# Side-chain substitutions in a minibinder against 7,8-dihydroneopterin aldolase

The binder covered a surface of bacterial 7,8-dihydroneopterin aldolase made up of exposed strands, a short helix and a loop rich in proline and glycine. It was a helical protein of 92 residues that met this surface mainly through its third, fourth and fifth helices. All structures described here are computational models, and every binding outcome is a prediction drawn from them rather than a measurement.

Target sequence: MTDRLLLDDVRFYGQHGVTPAEREVGAWYSVDAELGIDLSAACVSDDLAATIDYHRVAQRIVEIGTGPPVNLIERLAGMIAESLLREFPARDVRVRVRKLTPPLGFIGTPGVELMRTR

Starting binder sequence: MTIRAKAVKYYEEMKKNKDKIPEEFKRRFRRAVRKYENPNASPERADLLLEQALRIGEKLKKKTDEEAEKFIEDYNEEFLRTFIKIGKEALR

Folding the sequences together gives this model.
Amino acid sequence: MTDRLLLDDVRFYGQHGVTPAEREVGAWYSVDAELGIDLSAACVSDDLAATIDYHRVAQRIVEIGTGPPVNLIERLAGMIAESLLREFPARDVRVRVRKLTPPLGFIGTPGVELMRTR
Amino acid sequence: MTIRAKAVKYYEEMKKNKDKIPEEFKRRFRRAVRKYENPNASPERADLLLEQALRIGEKLKKKTDEEAEKFIEDYNEEFLRTFIKIGKEALR
């Protein structure tokens, strides 16, 4: 009933951050995405047209992540979620963005996870 | 030596070692990351940190003294000091 297309660990080097130095240096990011879609037809037909092309989804995430910088990973996650809902036939999306190499004195990986429905 | 001078010095030496002996230098860098950043750091995490360290060094090297001082003030100094420790260890 709630089939999902999954992409884990879509990586890119992005120039996001609040300070000029942080934006100049950039960081590695990882994005996980889940797209809600009924996969019943694709499971039978073996037709790409009956599903969402995950290669295209990954490309779009990287295009957004390497595009114009933003201040917050919350904003980045929101932009990704809105674009995926707009551009693909998903009923809903879950997007998790993690900043893998923040300049935080090697304190963990900050991240956000959000869900959006259309 | 100042933080800037150390960072640029170790950047230049790391770049040379990565160019000459890339697989051996990656192994050394991975060990240094486990020592100073996270004892459970994956090889992949260490490789990402190496790429970032080289980017930081490259940018610092291209700056004037005044620009570098401002960059260090705006960026995380403790993070830079940790990279310096990692670089020094990897080059031993």
């Amino acid at each position: 009933m709630t089939d999902r297309l999954l992409l884990d660990d879509v990586r890119f080097y992005g120039q996001h951050g609040v300070t000029p130095a942080e934006r100049e240096v950039g960081a590695w990011y990882s994005v996980d995405a889940e797209l809600g879609i009924d996969l019943s037809a694709a499971c039978v037909s073996d037709d790409l047209a009956a599903t969402i092309d995950y290669h295209r989804v990954a490309q779009r995430i990287v295009e957004i992540g390497t595009g114009p910088p933003v201040n917050l990973i919350e904003r980045l996650a929101g932009m990704i979620a809105e674009s995926l809902l707009r551009e693909f036939p998903a009923r809903d999306v879950r997007v998790r963005v993690r900043k893998l190499t923040p300049p935080l004195g090697f304190i963990g990986t900050p991240g956000v996870e959000l869900m959006r429905t259309r | 030596m100042t933080i800037r001078a150390k960072a640029v010095k170790y950047y230049e030496e790391m770049k040379k070692n990565k160019d000459k002996i890339p697989e051996e230098f990656k192994r050394r860098f991975r060990r240094a990351v486990r020592k100073y950043e996270n004892p459970n750091a994956s090889p992949e995490r260490a490789d990402l940190l190496l790429e970032q360290a080289l980017r930081i060094g490259e940018k610092l090297k291209k700056k004037t003294d005044e620009e570098a001082e401002k960059f260090i003030e705006d960026y995380n100094e403790e993070f830079l000091r940790t990279f310096i420790k990692i670089g020094k260890e990897a080059l031993r």

On the target, the strands presented Arg11, Tyr13 and Trp28, the helix ran from Pro20 to Val25, and the loop extended from Leu100 to Thr109. Each mutant was compared with the baseline, meaning the best design up to that point. All substitutions were made in the binder.

## The strand edge and the proline-rich loop

The first mutant combined E44K with F83W and was predicted to be neutral. In helix 3, the binder's Glu44 had formed a salt bridge with target Arg11 while lying near the like-charged Asp9. Lysine reversed the arrangement, pairing with Asp9 but sitting beside Arg11, so one mix of attraction and repulsion probably replaced another. Position 83 made no lasting target contact with either side chain. The starting design remained the baseline.

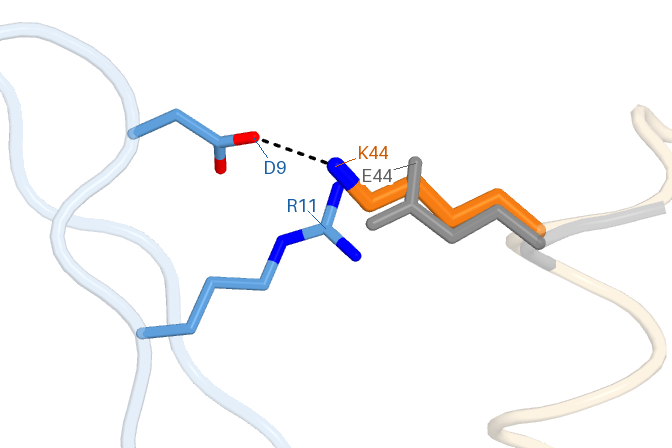
E44K beside target Asp9 and Arg11, with the old side chain in gray, the new one in orange and target residues in blue. The close-ups each come from a single predicted structure, whose polar contacts are dashed; the text counts only contacts that most of the models share.

Computed binding was also essentially unchanged by F79I with T82L, both in helix 5. Isoleucine lay against target Pro103 and Gly105 as phenylalanine had, suggesting that this contact did not require an aromatic ring. Position 82 stayed out of steady reach of the target. Neither substitution was kept.

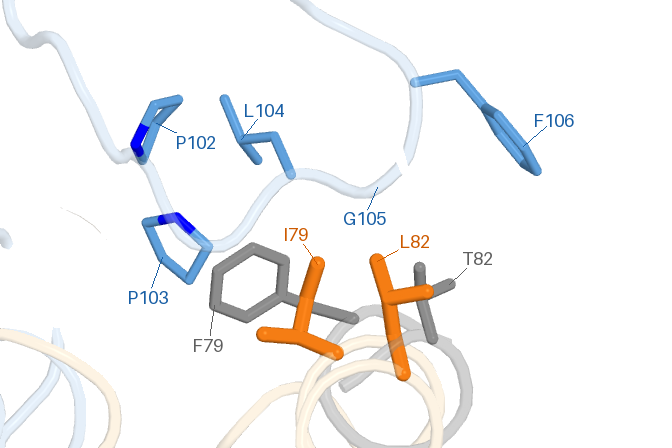
F79I and T82L with the target loop from Pro102 to Phe106.

Q52V came out ahead in the prediction and became the baseline. The binder's Gln52, in helix 3, had hydrogen-bonded to target Thr101 and the backbone of Gly26, whereas valine simply rested against Thr101. Binder Leu48 lost a backbone hydrogen bond to Trp28, but binder Arg55 gained hydrogen bonds to Gln15 and the Val25 backbone. A compact nonpolar side chain may have let the helix seat better while avoiding the cost of stripping water from an amide.

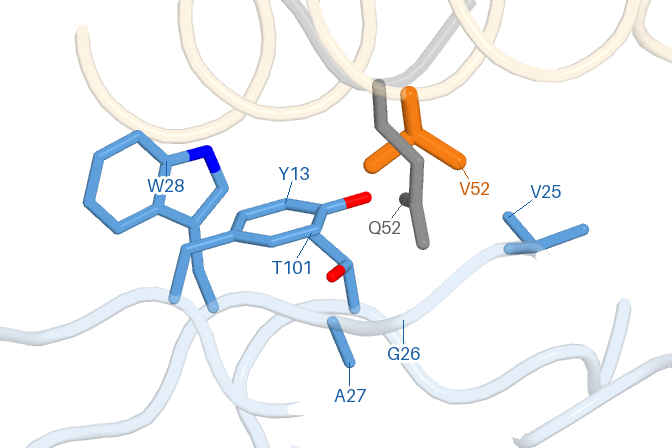
Q52V among target Tyr13, Val25, Gly26, Ala27, Trp28 and Thr101.

The pairing of E44D with F79Y was predicted to be beneficial, and both were carried forward. The shorter Asp44 kept the salt bridge to target Arg11 without the close approach to Asp9. Tyr79 preserved the contacts with Pro103 and Gly105, and its hydroxyl allowed a hydrogen bond to the target backbone at Pro102. Either change could have accounted for the gain.

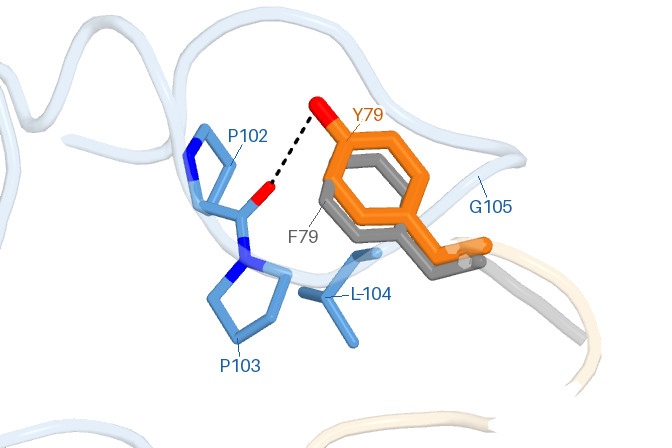
F79Y with target Pro102, Pro103, Leu104 and Gly105.

With D44Q and N76I, computed binding went down sharply, and the mutant was discarded. Uncharged Gln44 lost the bridge to Arg11 and made no other stable contact. Asn76, in the loop between binder helices 4 and 5, had hydrogen-bonded to the backbone of target Pro103; isoleucine, lacking a polar group, lay against Leu104 instead. Binder Glu37 newly touched Gly105, but this apparently did little to offset the lost polar anchors, whose separate contributions were unresolved.

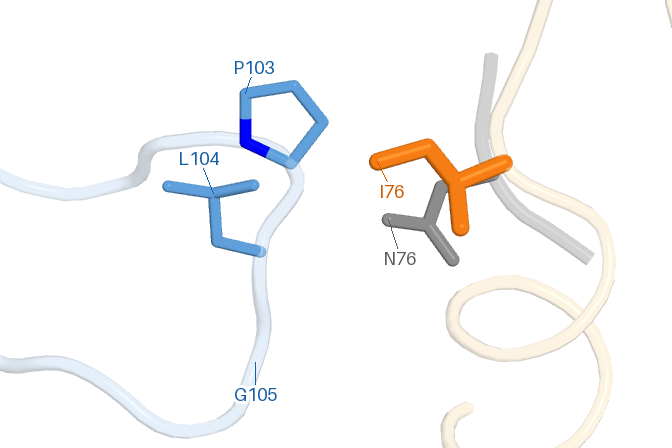
N76I with target Pro103, Leu104 and Gly105.

## The groove beside Pro103 and the surroundings of Trp28

Y75W scored below the baseline and was not retained. From helix 4, the binder's Tyr75 had spanned the target's helix and loop, touching Ala21, Glu22, Val25 and Pro103. Tryptophan gave up the Glu22 contact, and binder Tyr79 lost its hydrogen bond to Pro102. The larger ring probably fitted this space less well and disturbed its neighbor.

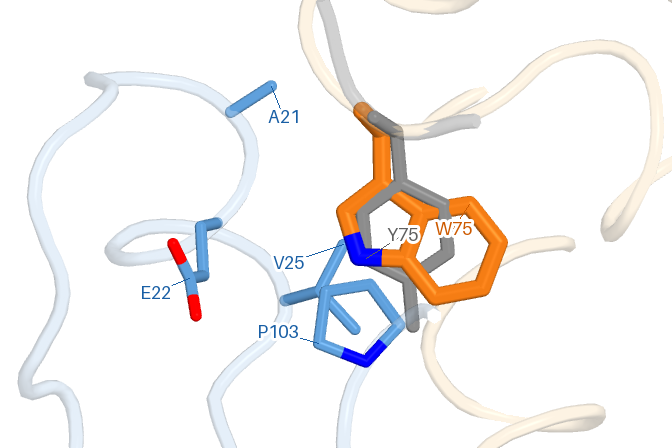
Y75W with target Ala21, Glu22, Val25 and Pro103.

L48D together with N76M was computed to be strongly unfavorable, so the baseline stood. Leu48, in helix 3, had covered target Trp28 and Leu100. Aspartate still touched Trp28 but left Leu100 and paired with Arg11, while binder Asp44 lost its own bridge to that residue. Met76 only grazed Pro103, without the backbone hydrogen bond, although binder Tyr79 gained contact with Phe106. Placing a charge on a nonpolar patch merely to relocate a salt bridge was plausibly costly, but the change at position 76 may have shared the blame.

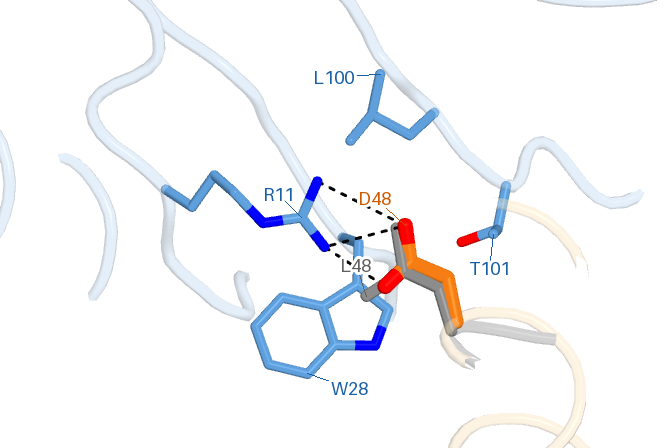
L48D with target Arg11, Trp28, Leu100 and Thr101.

Computed binding went up with E37M, which joined the baseline. Glu37, in binder helix 2, had no persistent target contact in the baseline, whereas methionine lay against Gly105. Glycine leaves the backbone exposed, and a flexible nonpolar side chain could presumably cover it more readily than a carboxylate. Binder Glu51 also gained a hydrogen bond to target Trp28, so part of the effect may have been indirect.

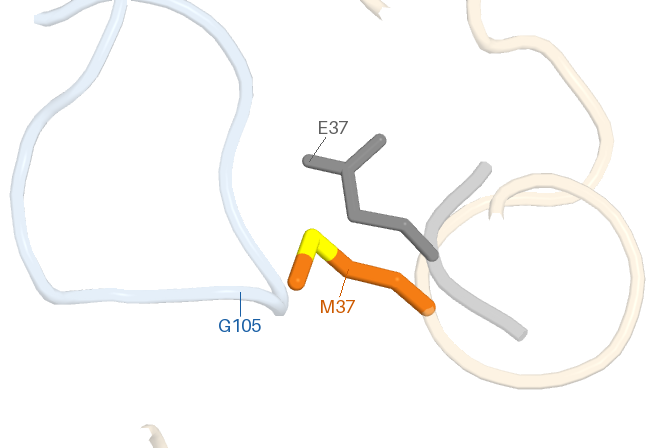
E37M beside target Gly105.

The mutant carrying E51D and F83L scored above this design and replaced it as the baseline. Asp51, in helix 3, touched and hydrogen-bonded to target Trp28 as glutamate had, perhaps with less flexibility to surrender on binding. Leu83, like phenylalanine, did not steadily engage the target. Elsewhere, binder Lys59 gained a hydrogen bond to the Glu24 backbone and Tyr79 lost the one to Pro102. These contacts did not clearly explain the gain or assign it to either substitution.

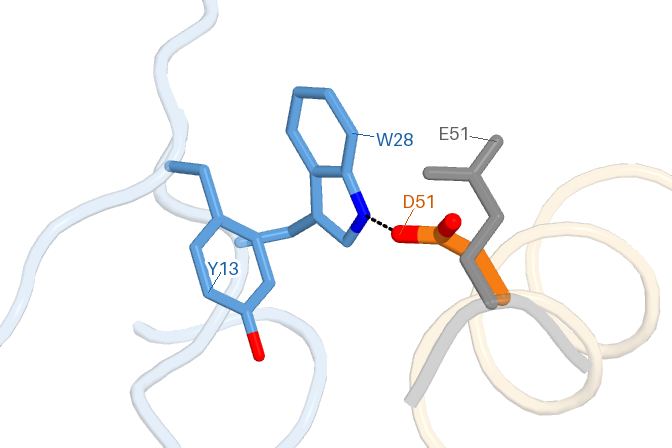
E51D with target Tyr13 and Trp28.

## Glu24 and the face of binder helix 3

K59N was predicted to be neutral and was set aside. Lys59, late in helix 3, had lain along target Glu24 and Val25 and hydrogen-bonded to the Glu24 backbone. The shorter asparagine scarcely reached either residue, which implied that these contacts were dispensable.

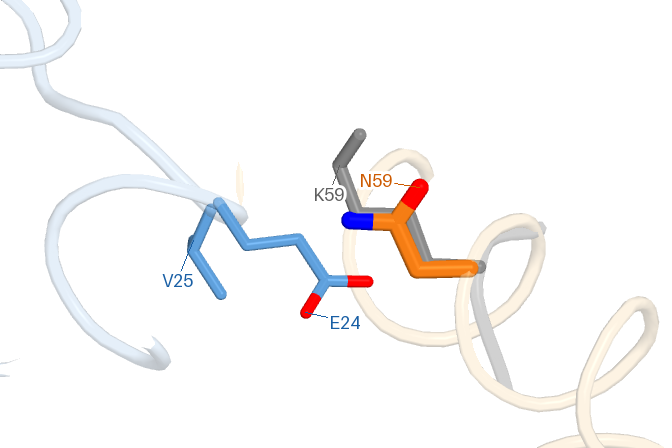
K59N with target Glu24 and Val25.

At the same position, K59Y came out behind in the prediction and was dropped. Tyrosine touched Glu24 but lost the hydrogen bond and the Val25 contact, and the salt bridge between binder Lys63 and target Glu24 disappeared. Since asparagine had been tolerated, the likelier cause was the bulky ring interfering with that neighboring bridge.

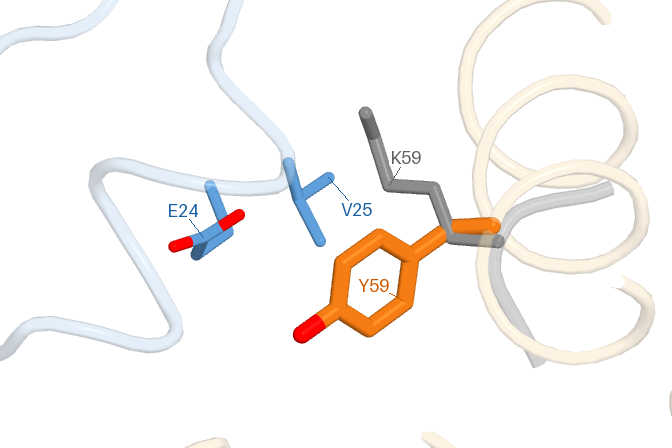
K59Y with target Glu24 and Val25.

R27E with L49I made no appreciable difference to computed binding, leaving the baseline in place. Position 27, in binder helix 2, made no regular target contact with either charge, and Ile49 brushed Thr101 as lightly as leucine had. Binder Arg45 gained contact with Gly108, while Asp51 no longer leaned on Trp28.

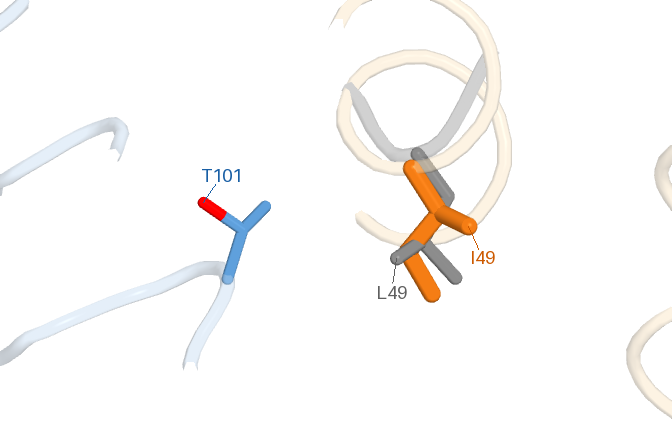
L49I beside target Thr101.

K63R, in the loop after binder helix 3, scored level with the baseline and was not adopted. Arginine formed the same salt bridge to target Glu24 as lysine, suggesting that either long, positively charged side chain served.

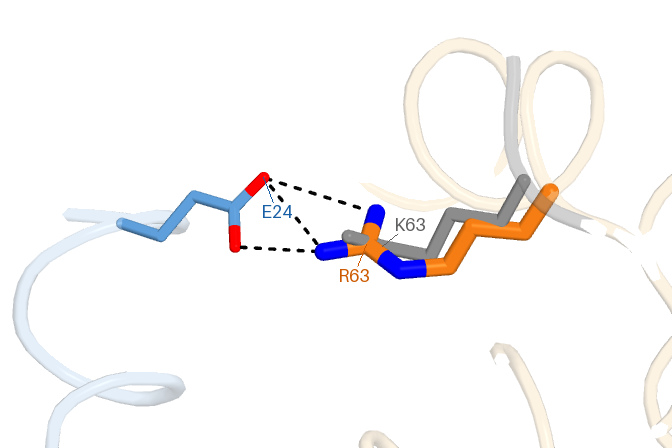
K63R beside target Glu24.

Combining L49I with K63R likewise gave a neutral prediction, and the baseline was retained. The slight Thr101 contact and the Glu24 bridge both persisted. Binder Arg45 reached target Gly108 and Thr109, and binder Asp74 made a backbone hydrogen bond with Thr19, but Asp51 again lost its packing against Trp28. The additional peripheral contacts brought no net advantage.

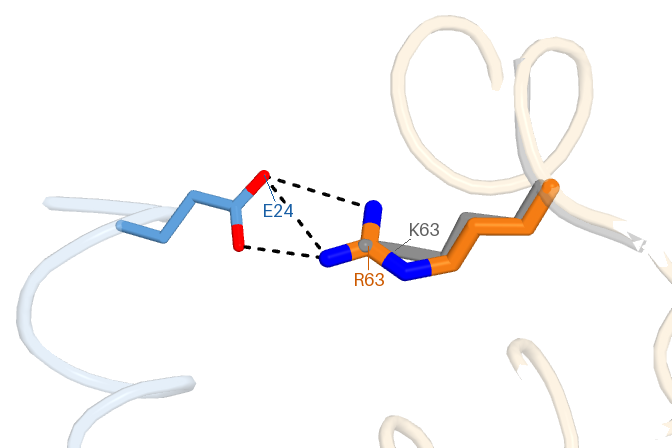
K63R, from the mutant that also carried L49I, beside target Glu24.

R55Q was predicted to be deleterious and was rejected. Both arginine and glutamine at this helix 3 position lay against target Tyr13, but arginine offers a longer chain and a flat, charged group suited to an aromatic face, which may explain the difference. Binder Asp51 also lost its packing against Trp28, although neutral mutants had shown the same loss.

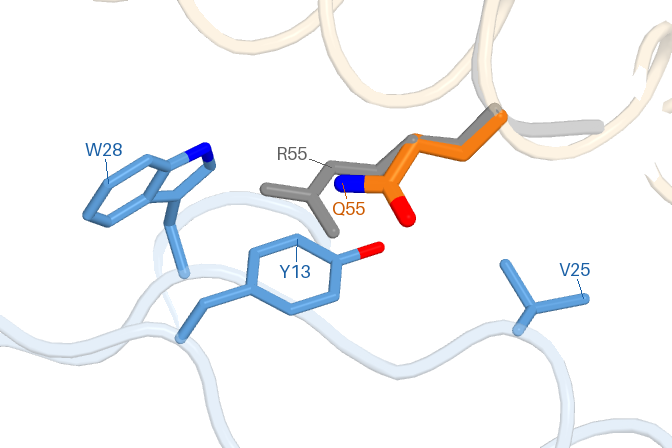
R55Q with target Tyr13, Val25 and Trp28.

## The target helix and the adjoining loop

F71W with N76S came out even in the prediction, and neither was kept. Trp71, in binder helix 4, preserved the phenylalanine's contacts with target Ala21 and Val25 and also touched and hydrogen-bonded to Glu24. Ser76 made only marginal contact with Pro103 and lost the hydrogen bond there. Binder Lys59 lost its Glu24 hydrogen bond and Val25 contact, and Asp51 its packing against Trp28. Gains and losses may have cancelled, or a small polar residue may simply have been acceptable at position 76.

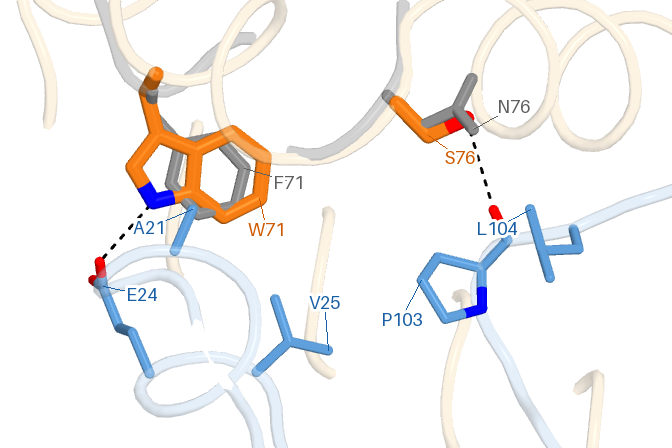
F71W and N76S with target Ala21, Glu24, Val25, Pro103 and Leu104.

Computed binding went down with K59L and Y75H, so the baseline was unchanged. Leu59 still touched target Glu24 and Val25 but lacked the backbone hydrogen bond. His75, like tryptophan earlier, kept Ala21, Val25 and Pro103 while losing Glu22. That parallel, and the tolerance of asparagine at position 59, pointed toward position 75, though neither substitution was tested alone.

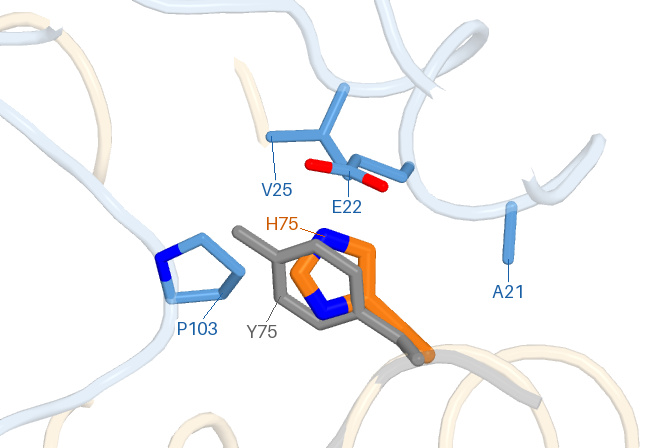
Y75H with target Ala21, Glu22, Val25 and Pro103.

K59Y with Y79S scored far below the baseline and was discarded. Tyr59 again lost its hold on target Val25 and the Glu24 backbone, and the Lys63 salt bridge vanished. Ser79 touched Leu104 but no longer covered Pro103, while binder Tyr75 lost Glu22 and Asn76 lost its hydrogen bond. The drop exceeded that for K59Y alone, suggesting that bulk at position 79 helped hold the binder against the loop.

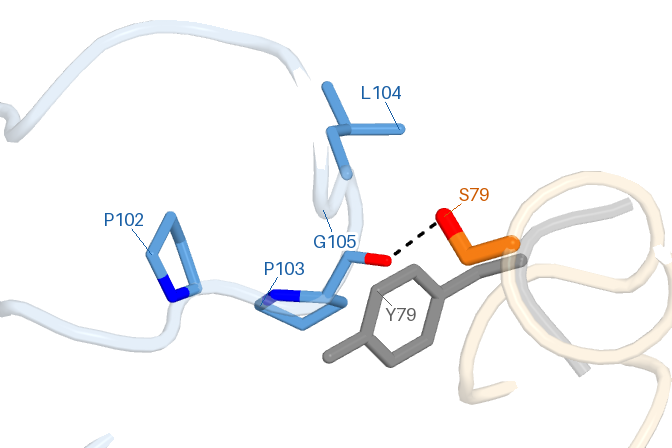
Y79S with target Pro102, Pro103, Leu104 and Gly105.

## Requirements of the target surface

The best design carried E37M, E44D, E51D, Q52V, F79Y and F83L. It was predicted to bind far better than the starting design, and its interface was modeled with confidence.

Final binder sequence: MTIRAKAVKYYEEMKKNKDKIPEEFKRRFRRAVRKYMNPNASPDRADLLLDVALRIGEKLKKKTDEEAEKFIEDYNEEYLRTLIKIGKEALR

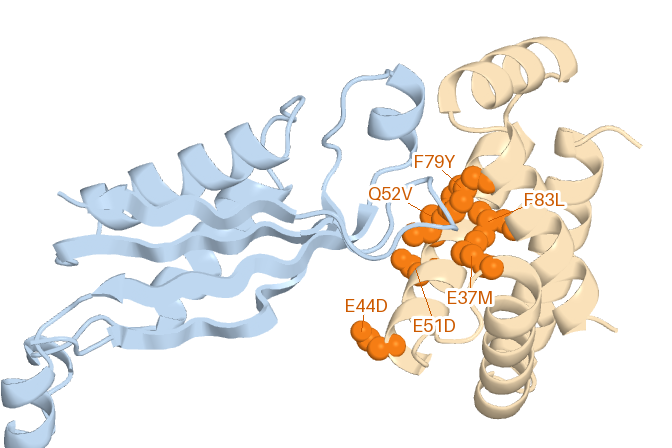
The whole final complex, with the target in pale blue, the binder in pale orange and side chains that differ from the start as orange spheres.

Along the target's strands, the predictions favored aspartate at binder position 44 facing Arg11, leucine at 48 over Trp28 and Leu100, a short acid at 51 hydrogen-bonding to Trp28, and arginine at 55 against Tyr13. Against the loop, they favored compact, nonpolar valine at 52 beside Thr101, a sizeable side chain such as tyrosine at 79 over Pro103, and a small polar residue at 76, where asparagine bonded to the backbone. Methionine at 37 was also favored, although its Gly105 contact was not a steady feature of the final model.

At the target's helix, the preferred arrangement was tyrosine at 75 bridging to Pro103, an aromatic ring at 71 over Ala21 and Val25, and lysine or arginine at 63 paired with Glu24. Binder Ile56 against Val25 and Arg45 bonded to the Leu100 backbone completed the interface but were never varied.

The predictions argued against tyrosine at 59, glutamine at 55 and other rings at 75. With less certainty, because the evidence came from paired substitutions, they also argued against removing the charge at 44, introducing one at 48, placing a nonpolar residue at 76 or shrinking 79 to serine.